Designing a helical minibinder for a bacterial Rieske domain-containing protein

The starting design is a three-helix minibinder of 63 residues that sits across two surfaces of a bacterial Rieske domain-containing protein.

Target sequence: MTRILQTRTGWSRRKFFVFLGSLTLIYPICRFAAFHVPKKPVLINISKPILTGGYFVASDFVLFDRGDSVWALSRKCTHLGCKLTYHEDRDIFECPCHQSQFHAETGEAIRGPATKPLAFFPVEKRASDPFYVVTT

Starting binder sequence: PSRAEIRRIARREAEEIRRRFGLSRRQARWLEQLLRMAFRLFLRGKPEDAIEMVAQSLPYVLA

The two are predicted to dock like this:
Amino acid sequence: MTRILQTRTGWSRRKFFVFLGSLTLIYPICRFAAFHVPKKPVLINISKPILTGGYFVASDFVLFDRGDSVWALSRKCTHLGCKLTYHEDRDIFECPCHQSQFHAETGEAIRGPATKPLAFFPVEKRASDPFYVVTT
Amino acid sequence: PSRAEIRRIARREAEEIRRRFGLSRRQARWLEQLLRMAFRLFLRGKPEDAIEMVAQSLPYVLA
Repeated sequence: MTRILQTRTGWSRRKFFVFLGSLTLIYPICRFAAFHVPKKPVLINISKPILTGGYFVASDFVLFDRGDSVWALSRKCTHLGCKLTYHEDRDIFECPCHQSQFHAETGEAIRGPATKPLAFFPVEKRASDPFYVVTT
Repeated sequence: PSRAEIRRIARREAEEIRRRFGLSRRQARWLEQLLRMAFRLFLRGKPEDAIEMVAQSLPYVLA
């Protein structure tokens, strides 16, 4: 009966399966939306090594390297598209237009008027130059 | 769940999606990164935000 209990106590696993089902529905939608936006990926090479715990501010994203994770978040505010500023002391993004705030670790909107999270850009970390490649 | 457990779950699910949909190993690594981020939102009580982040970000993962 251990399998049955693990299945029932795994309600977060059931939510993972619903999430995966959503992914299969989202894939065709993203392919269709590409009809309205020209989409070859734009690769941004970062030739500057970042100390662990550091960050790099690019024109369209901020790249973070926290040792156990590397990620990049869009600087485009989800309210009206103003360019966000990263504040290291509070580890947040802030919009100068209407003072929306976002968590730098999750991209979550924490202060309106923005309500949607920031877009995530994939990051490849490399041992040699370019030390990071961000796909936008 | 711990951060290590979240990483293991995200890796397992990214690999299953890779196999099912024929993604490259590079795409699967990027999908794992995205899933880890989305799970953080889910665990903060924001499942709709997790779905929205996946929807917004998936084109870059699959590029």

One target surface is a largely hydrophobic helical stretch from Phe16 to Cys30. The other consists of loops and strands, where binder helices 2 and 3 cover the target's Pro117, Phe120 and Pro122, and basic binder side chains meet its Asp68, Glu105 and Glu108. All structures here are computer models, and the outcomes are predictions drawn from them, not measurements. Each mutant is made from, and compared with, the best design so far, the incumbent.

What happens with Ile17 to Val, Leu34 to Met and Arg44 to Gln in the binder? The mutant is predicted to bind far worse. In helix 2, Leu34 lies against target Phe120 and Arg44 forms a salt bridge with target Glu108. Neutral Gln cannot keep that charge pair, though no reliable pose emerges to show the cause.

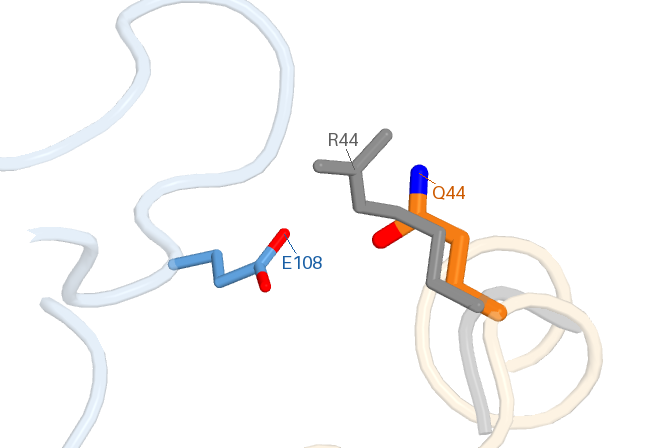
Arg44 to Gln near target Glu108, with the old binder laid onto the new pose, the old side chain gray, the new orange and the target blue. In every panel, a dashed line is a polar contact in that particular model; the text counts only contacts that most of the models share.

How do Ile9 to Thr, Arg44 to Trp and Glu52 to Asp fare? They underperform heavily in silico. The binding mode is uncertain, but two salt bridges are at risk: Trp brings no charge to target Glu108, and the shorter Asp may not reach target Lys116.

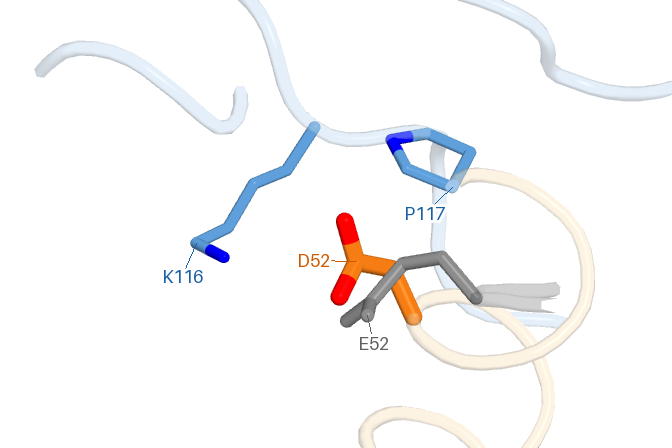
Glu52 to Asp beside target Lys116 and Pro117.

What about Ile17 to Met, Phe21 to Tyr and Tyr60 to Ser? Predicted binding is much worse. Tyr60 in helix 3 covers target Phe121, Pro122 and Thr136, probably too much surface for Ser, although the mutant cannot be placed with confidence.

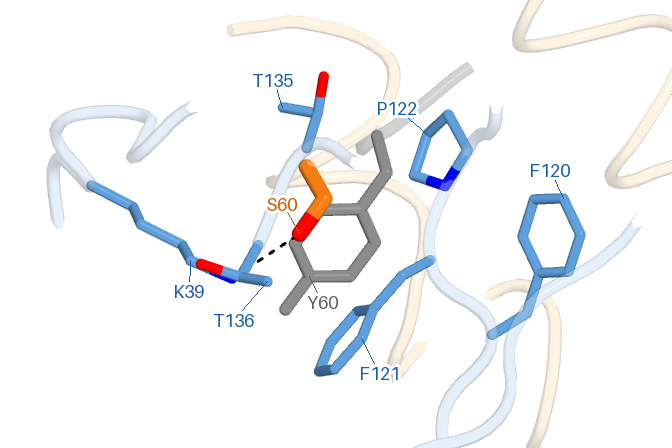
Tyr60 to Ser among target residues including Phe121, Pro122 and Thr136.

What follows from Gln33 to Asn, Met53 to Val and Ala55 to Val? This mutant underperforms badly in silico and has no dependable pose. Gln33 in helix 2 hydrogen-bonds to the backbone of target Val123, which Asn, one carbon shorter, may miss.

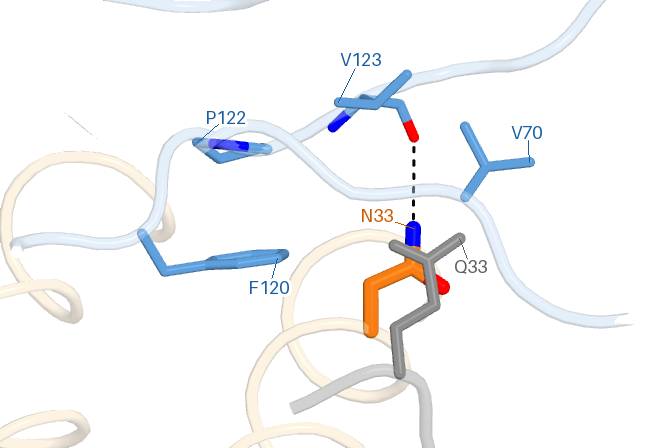
Gln33 to Asn near target Val70, Phe120, Pro122 and Val123.

How does Ile17 to Leu with Arg40 to His compare? It is predicted to bind worse. Ile17 has no stable target partner, whereas Arg40 hydrogen-bonds to the backbone of target Glu105. Shorter, mostly neutral His may suit that acidic loop less well, but its placement is unresolved.

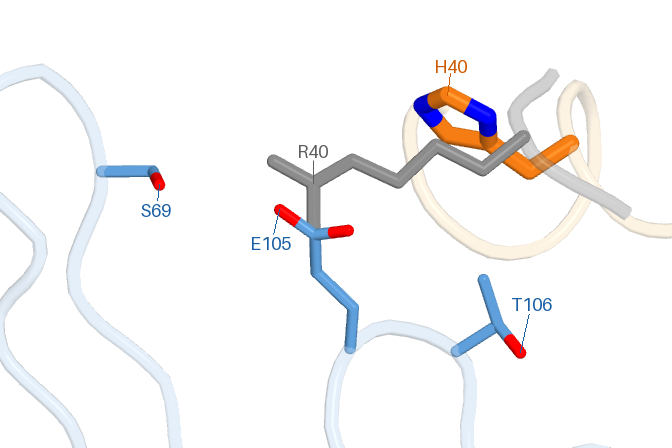
Arg40 to His near target Ser69, Glu105 and Thr106.

What do Arg44 to Gln, Ser57 to Trp and Ala63 to Asn do? They make predicted binding far worse, leaving no trustworthy pose. Ser57 in helix 3 sits close enough to hydrogen-bond to the backbone of target Phe120, so Trp may not fit. Arg44's charge is also removed again.

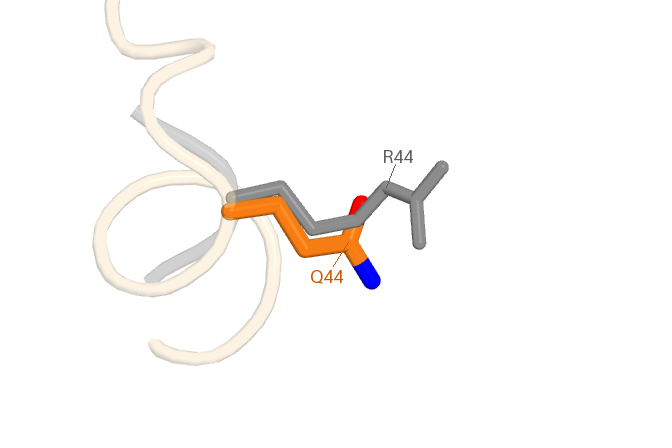
Arg44 to Gln, with the old binder laid onto the new pose and no target residue close enough to draw.

And Arg36 to Glu, Ile51 to Gln and Leu62 to Gln? The mutant underperforms by a wide margin in silico. In helix 3, Ile51 meets target Phe19 and Ile26, and Leu62 meets target Tyr27. Polar Gln plausibly suits this oily surface poorly, though the new contacts are unclear.

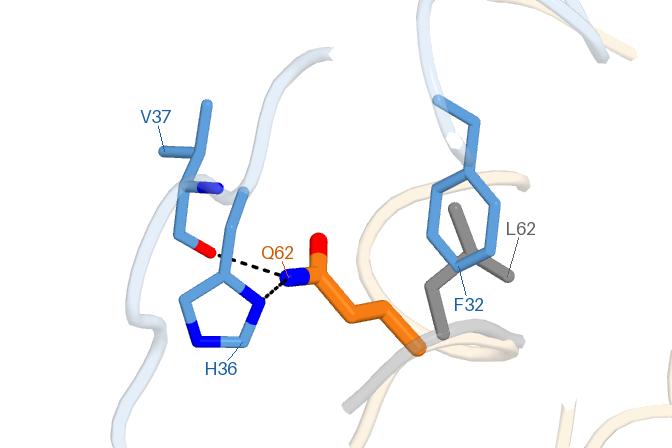
Leu62 to Gln near target Phe32, His36 and Val37, with the old binder laid onto the new pose.

What comes of Met37 to Ile and Leu41 to Ile? The pair outperforms the start in silico and becomes the incumbent. Both helix 2 positions keep their target partners: Trp71, Thr106 and Phe120 for position 37, Thr106 and Glu108 for position 41. Stiffer, branched Ile may fit these surfaces more snugly. Nearby, binder Arg40 trades its backbone hydrogen bond for a salt bridge with target Glu105.

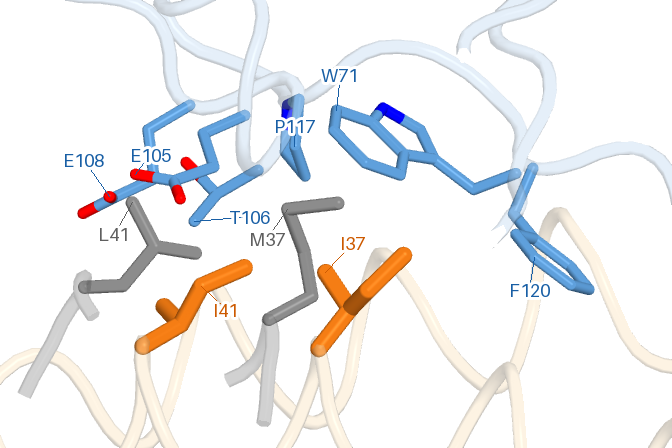
Met37 to Ile and Leu41 to Ile, with target residues including Trp71, Thr106, Glu108 and Phe120.

How do Phe39 to Tyr, Glu52 to Tyr and Gln56 to Leu perform? They are predicted to bind far worse. Tyr52 still touches target Lys116 but loses the salt bridge, and Leu56 exchanges a hydrogen bond to the backbone of target Pro117 for contact with Ala119. Position 39 moves from target Phe19 to Phe16. The new packing apparently cannot repay the lost polar interactions.

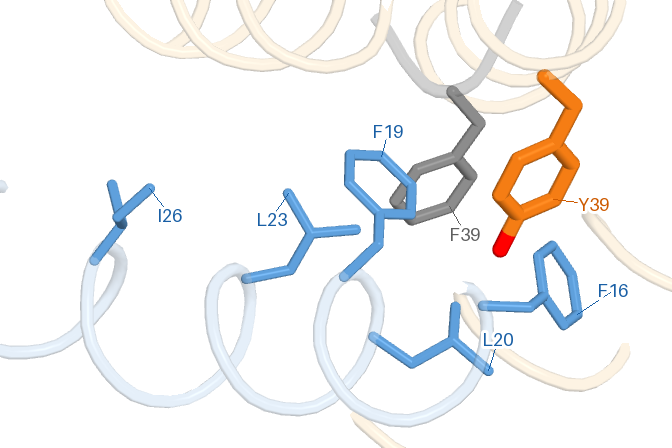
Phe39 to Tyr beside target Phe16, Phe19, Leu20, Leu23 and Ile26.

What about Phe39 to Met, Leu43 to Trp and Val61 to Trp? The mutant underperforms severely in silico, with no convincing pose. It gives up an aromatic ring against target Phe19, and Trp may crowd the place where Val61 meets target Phe120.

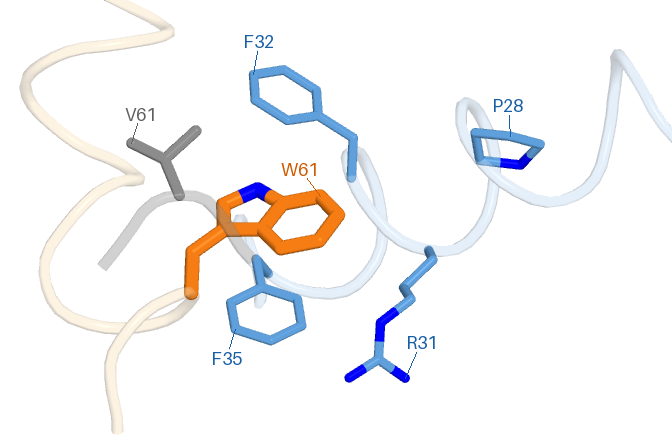
Val61 to Trp near target Pro28, Arg31, Phe32 and Phe35, with the old binder laid onto the new pose.

What is the effect of Trp30 to Arg, Met53 to Val and Ser57 to Ala? Predicted binding is about unchanged, so the incumbent stays. Arg30 keeps contact with target Pro122 and hydrogen-bonds to Thr135, while Val53 still covers target Pro117. Ala57 rests on target Phe120 without Ser's hydrogen bond. Gains and losses may cancel.

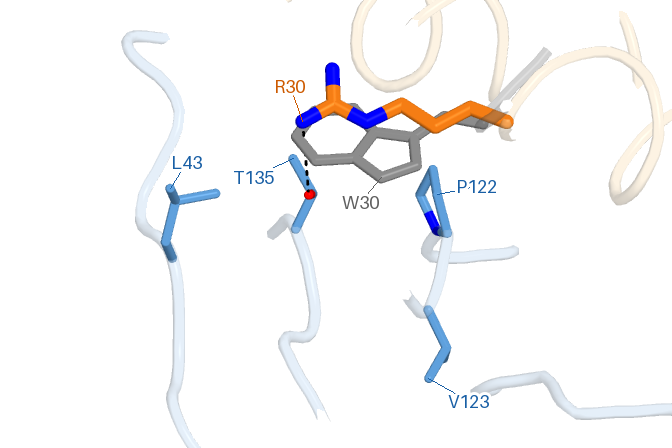
Trp30 to Arg near target Leu43, Pro122, Val123 and Thr135.

Where do Ile9 to Ala, Phe21 to Leu and Ile41 to Tyr lead? The mutant is predicted to bind better, and all three substitutions carry forward. Tyr41 adds hydrogen bonds to the backbone of target Thr106 and Glu108 and reaches Pro117. The binder also shifts: in helix 1, Leu21 meets target Ala33 instead of Tyr27, Ile17 gains target Ile29, and Ala9 grazes target Val18. Either the new bonds or the new seating could explain the gain.

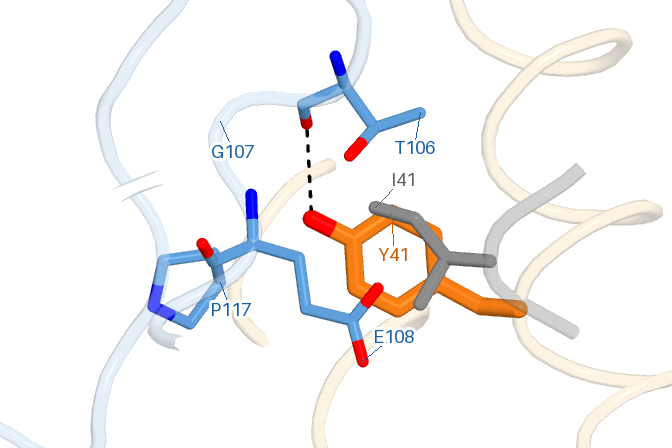
Ile41 to Tyr against target Thr106, Gly107, Glu108 and Pro117.

How do Phe39 to Met, Phe42 to Ile and Glu52 to Gly fare? They underperform in silico. Both helix 2 rings lie around target Gly21 and Leu25, and their replacements move toward target Phe19 as the pose changes. Gly52 loses touch with target Lys116 and Pro117 and may also loosen helix 3.

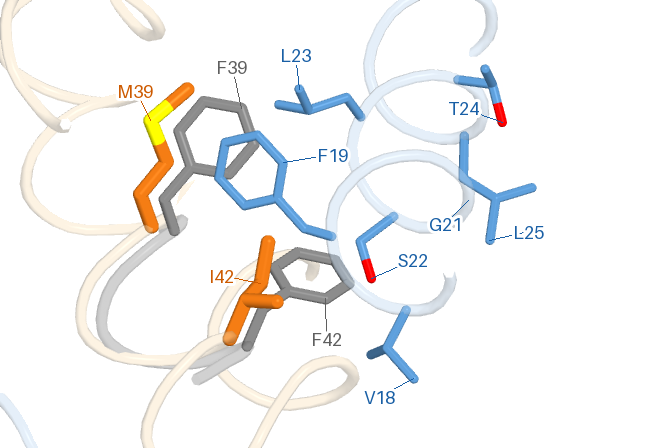
Phe42 to Ile and Phe39 to Met, with target residues including Phe19, Ser22 and Leu25.

And Arg25 to Glu with Trp30 to Arg? The mutant roughly ties in silico and is not kept. Position 25 makes no lasting target contact with either charge. In a shifted pose, position 30 swaps a hydrogen bond to the backbone of target Val123 for one to Thr135, seemingly an even trade.

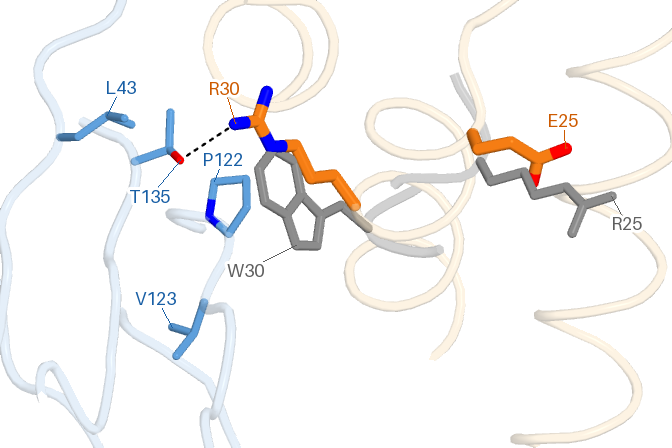
Trp30 to Arg and Arg25 to Glu, with target Leu43, Pro122, Val123 and Thr135.

What do Glu5 to Arg, Glu13 to Asp and Ser57 to Asp bring? Predicted binding is far worse, and the pose becomes uncertain. Glu5 in helix 1 pairs with target Arg14, which Arg would probably repel. Asp13 may fall short of target Ser22, and Asp57 would press a charge against target Phe120.

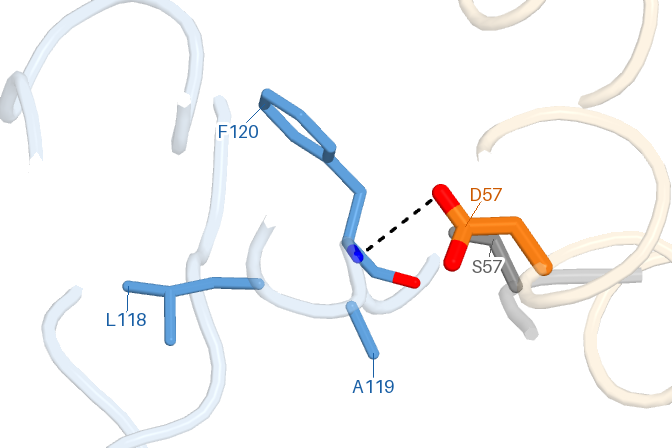
Ser57 to Asp beside target Leu118, Ala119 and Phe120.

What happens with Trp30 to Arg, Tyr41 to Leu and Phe42 to Tyr? This mutant outperforms the incumbent in silico and replaces it. Arg30 hydrogen-bonds to target Thr135, and Leu41 keeps contact with target Thr106 and Glu108 while giving up Tyr's hydrogen bonds. As the binder resettles, Tyr42 lands on target Phe19 and Ser22, and binder Arg3 regains its salt bridge with target Glu105. Arg30 also appears in two tied mutants, so the gain may depend on its companions.

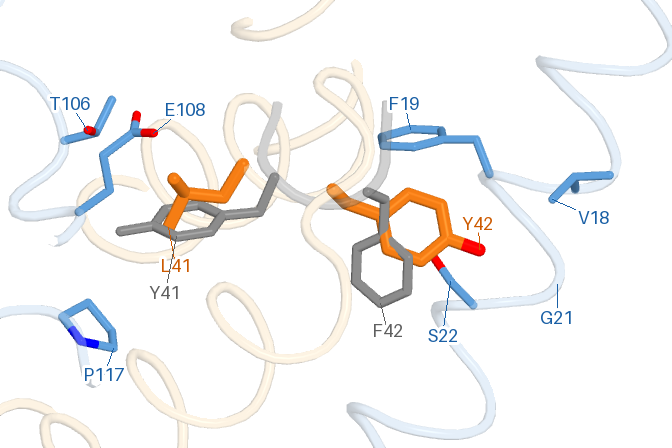
Phe42 to Tyr and Tyr41 to Leu, with target residues including Phe19, Ser22, Thr106 and Glu108.

How do Glu13 to Ile, Leu21 to Glu and Arg30 to Val compare? They are predicted to bind much worse, without a well-defined pose. Leu21 nestles against target Tyr27, Cys30 and Arg31, where burying a charge could be costly, and Val's side chain cannot hydrogen-bond to target Thr135.

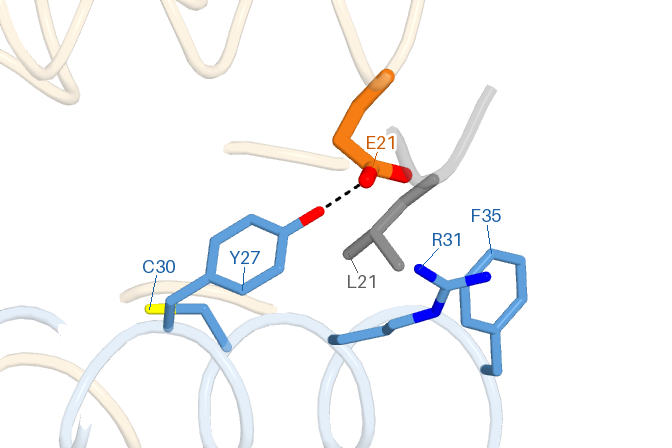
Leu21 to Glu near target Tyr27, Cys30, Arg31 and Phe35.

What about Arg20 to Val and Leu62 to Val? The pair underperforms sharply in silico. Arg20 in helix 1 reaches target Tyr27, and Leu62 in helix 3 reaches target Ala33 and Ala34. Neither Val holds a contact, suggesting that length matters at one or both sites.

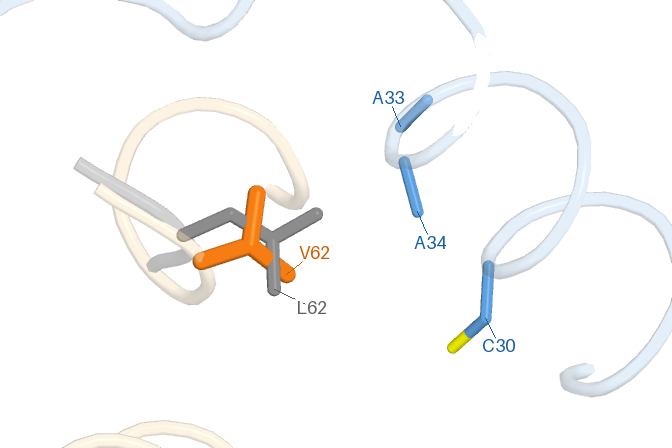
Leu62 to Val beside target Cys30, Ala33 and Ala34.

What results from Phe39 to Tyr and Arg40 to Tyr? The mutant is predicted to bind worse. Position 39 leaves target Phe19 and Leu23 for Leu20, perhaps because a hydroxyl suits that hydrophobic patch poorly. Tyr40 only brushes target Glu105, and the salt bridge is gone.

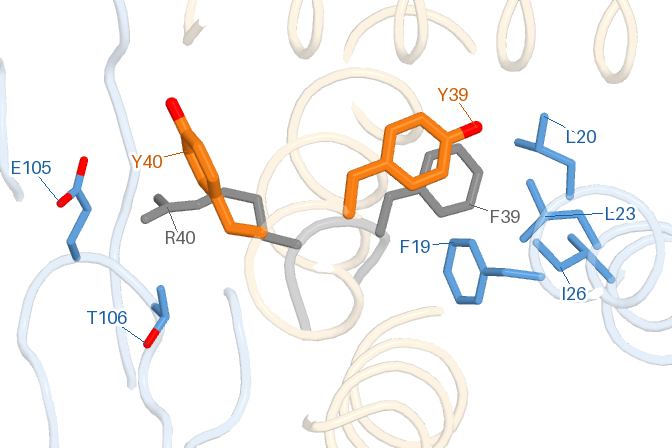
Phe39 to Tyr and Arg40 to Tyr, with target residues including Phe19, Leu20, Leu23 and Glu105.

Which design comes out best? It carries Ile9 to Ala, Phe21 to Leu, Trp30 to Arg, Met37 to Ile and Phe42 to Tyr, with position 41 back at Leu. It is predicted to bind far better than the start, through a confidently modelled interface.

Final binder sequence: PSRAEIRRAARREAEEIRRRLGLSRRQARRLEQLLRIAFRLYLRGKPEDAIEMVAQSLPYVLA

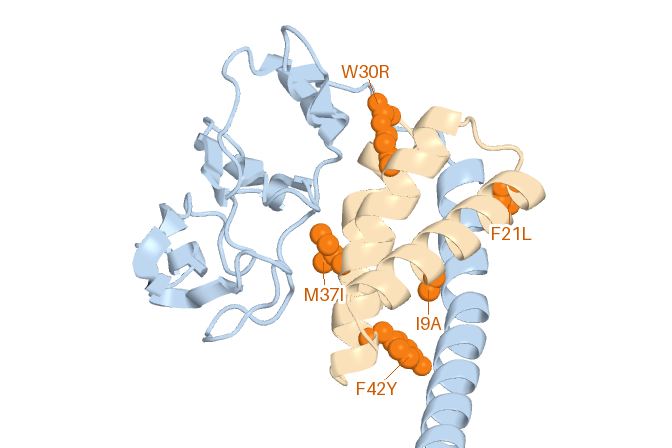
The final complex, with the target pale blue, the binder pale orange and side chains that differ from the start as orange spheres.

What does this target want from a binder? Along its helical stretch, the predictions favor hydrophobic or aromatic side chains with enough reach: binder Phe39 and Tyr42 at target Phe19, and binder Leu21, Leu58 and Leu62 between target Tyr27 and Ala34. On the other surface, they favor binder Ile37 and Leu41 at target Thr106, a small residue at position 57 against target Phe120, and binder Tyr60 over target Pro122. Around these, binder Arg3, Arg40, Arg44 and Lys46 complement target Glu105 and Glu108, while binder Arg30, Gln33 and Gln56 supply hydrogen bonds.

The predictions disfavor removing the charge at binder position 40 or 44, replacing Phe39 or Glu52, putting bulk or charge at position 57, and making the contacting leucines at 21 and 62 shorter or polar. Every mutant combines substitutions, so each of these preferences remains an inference.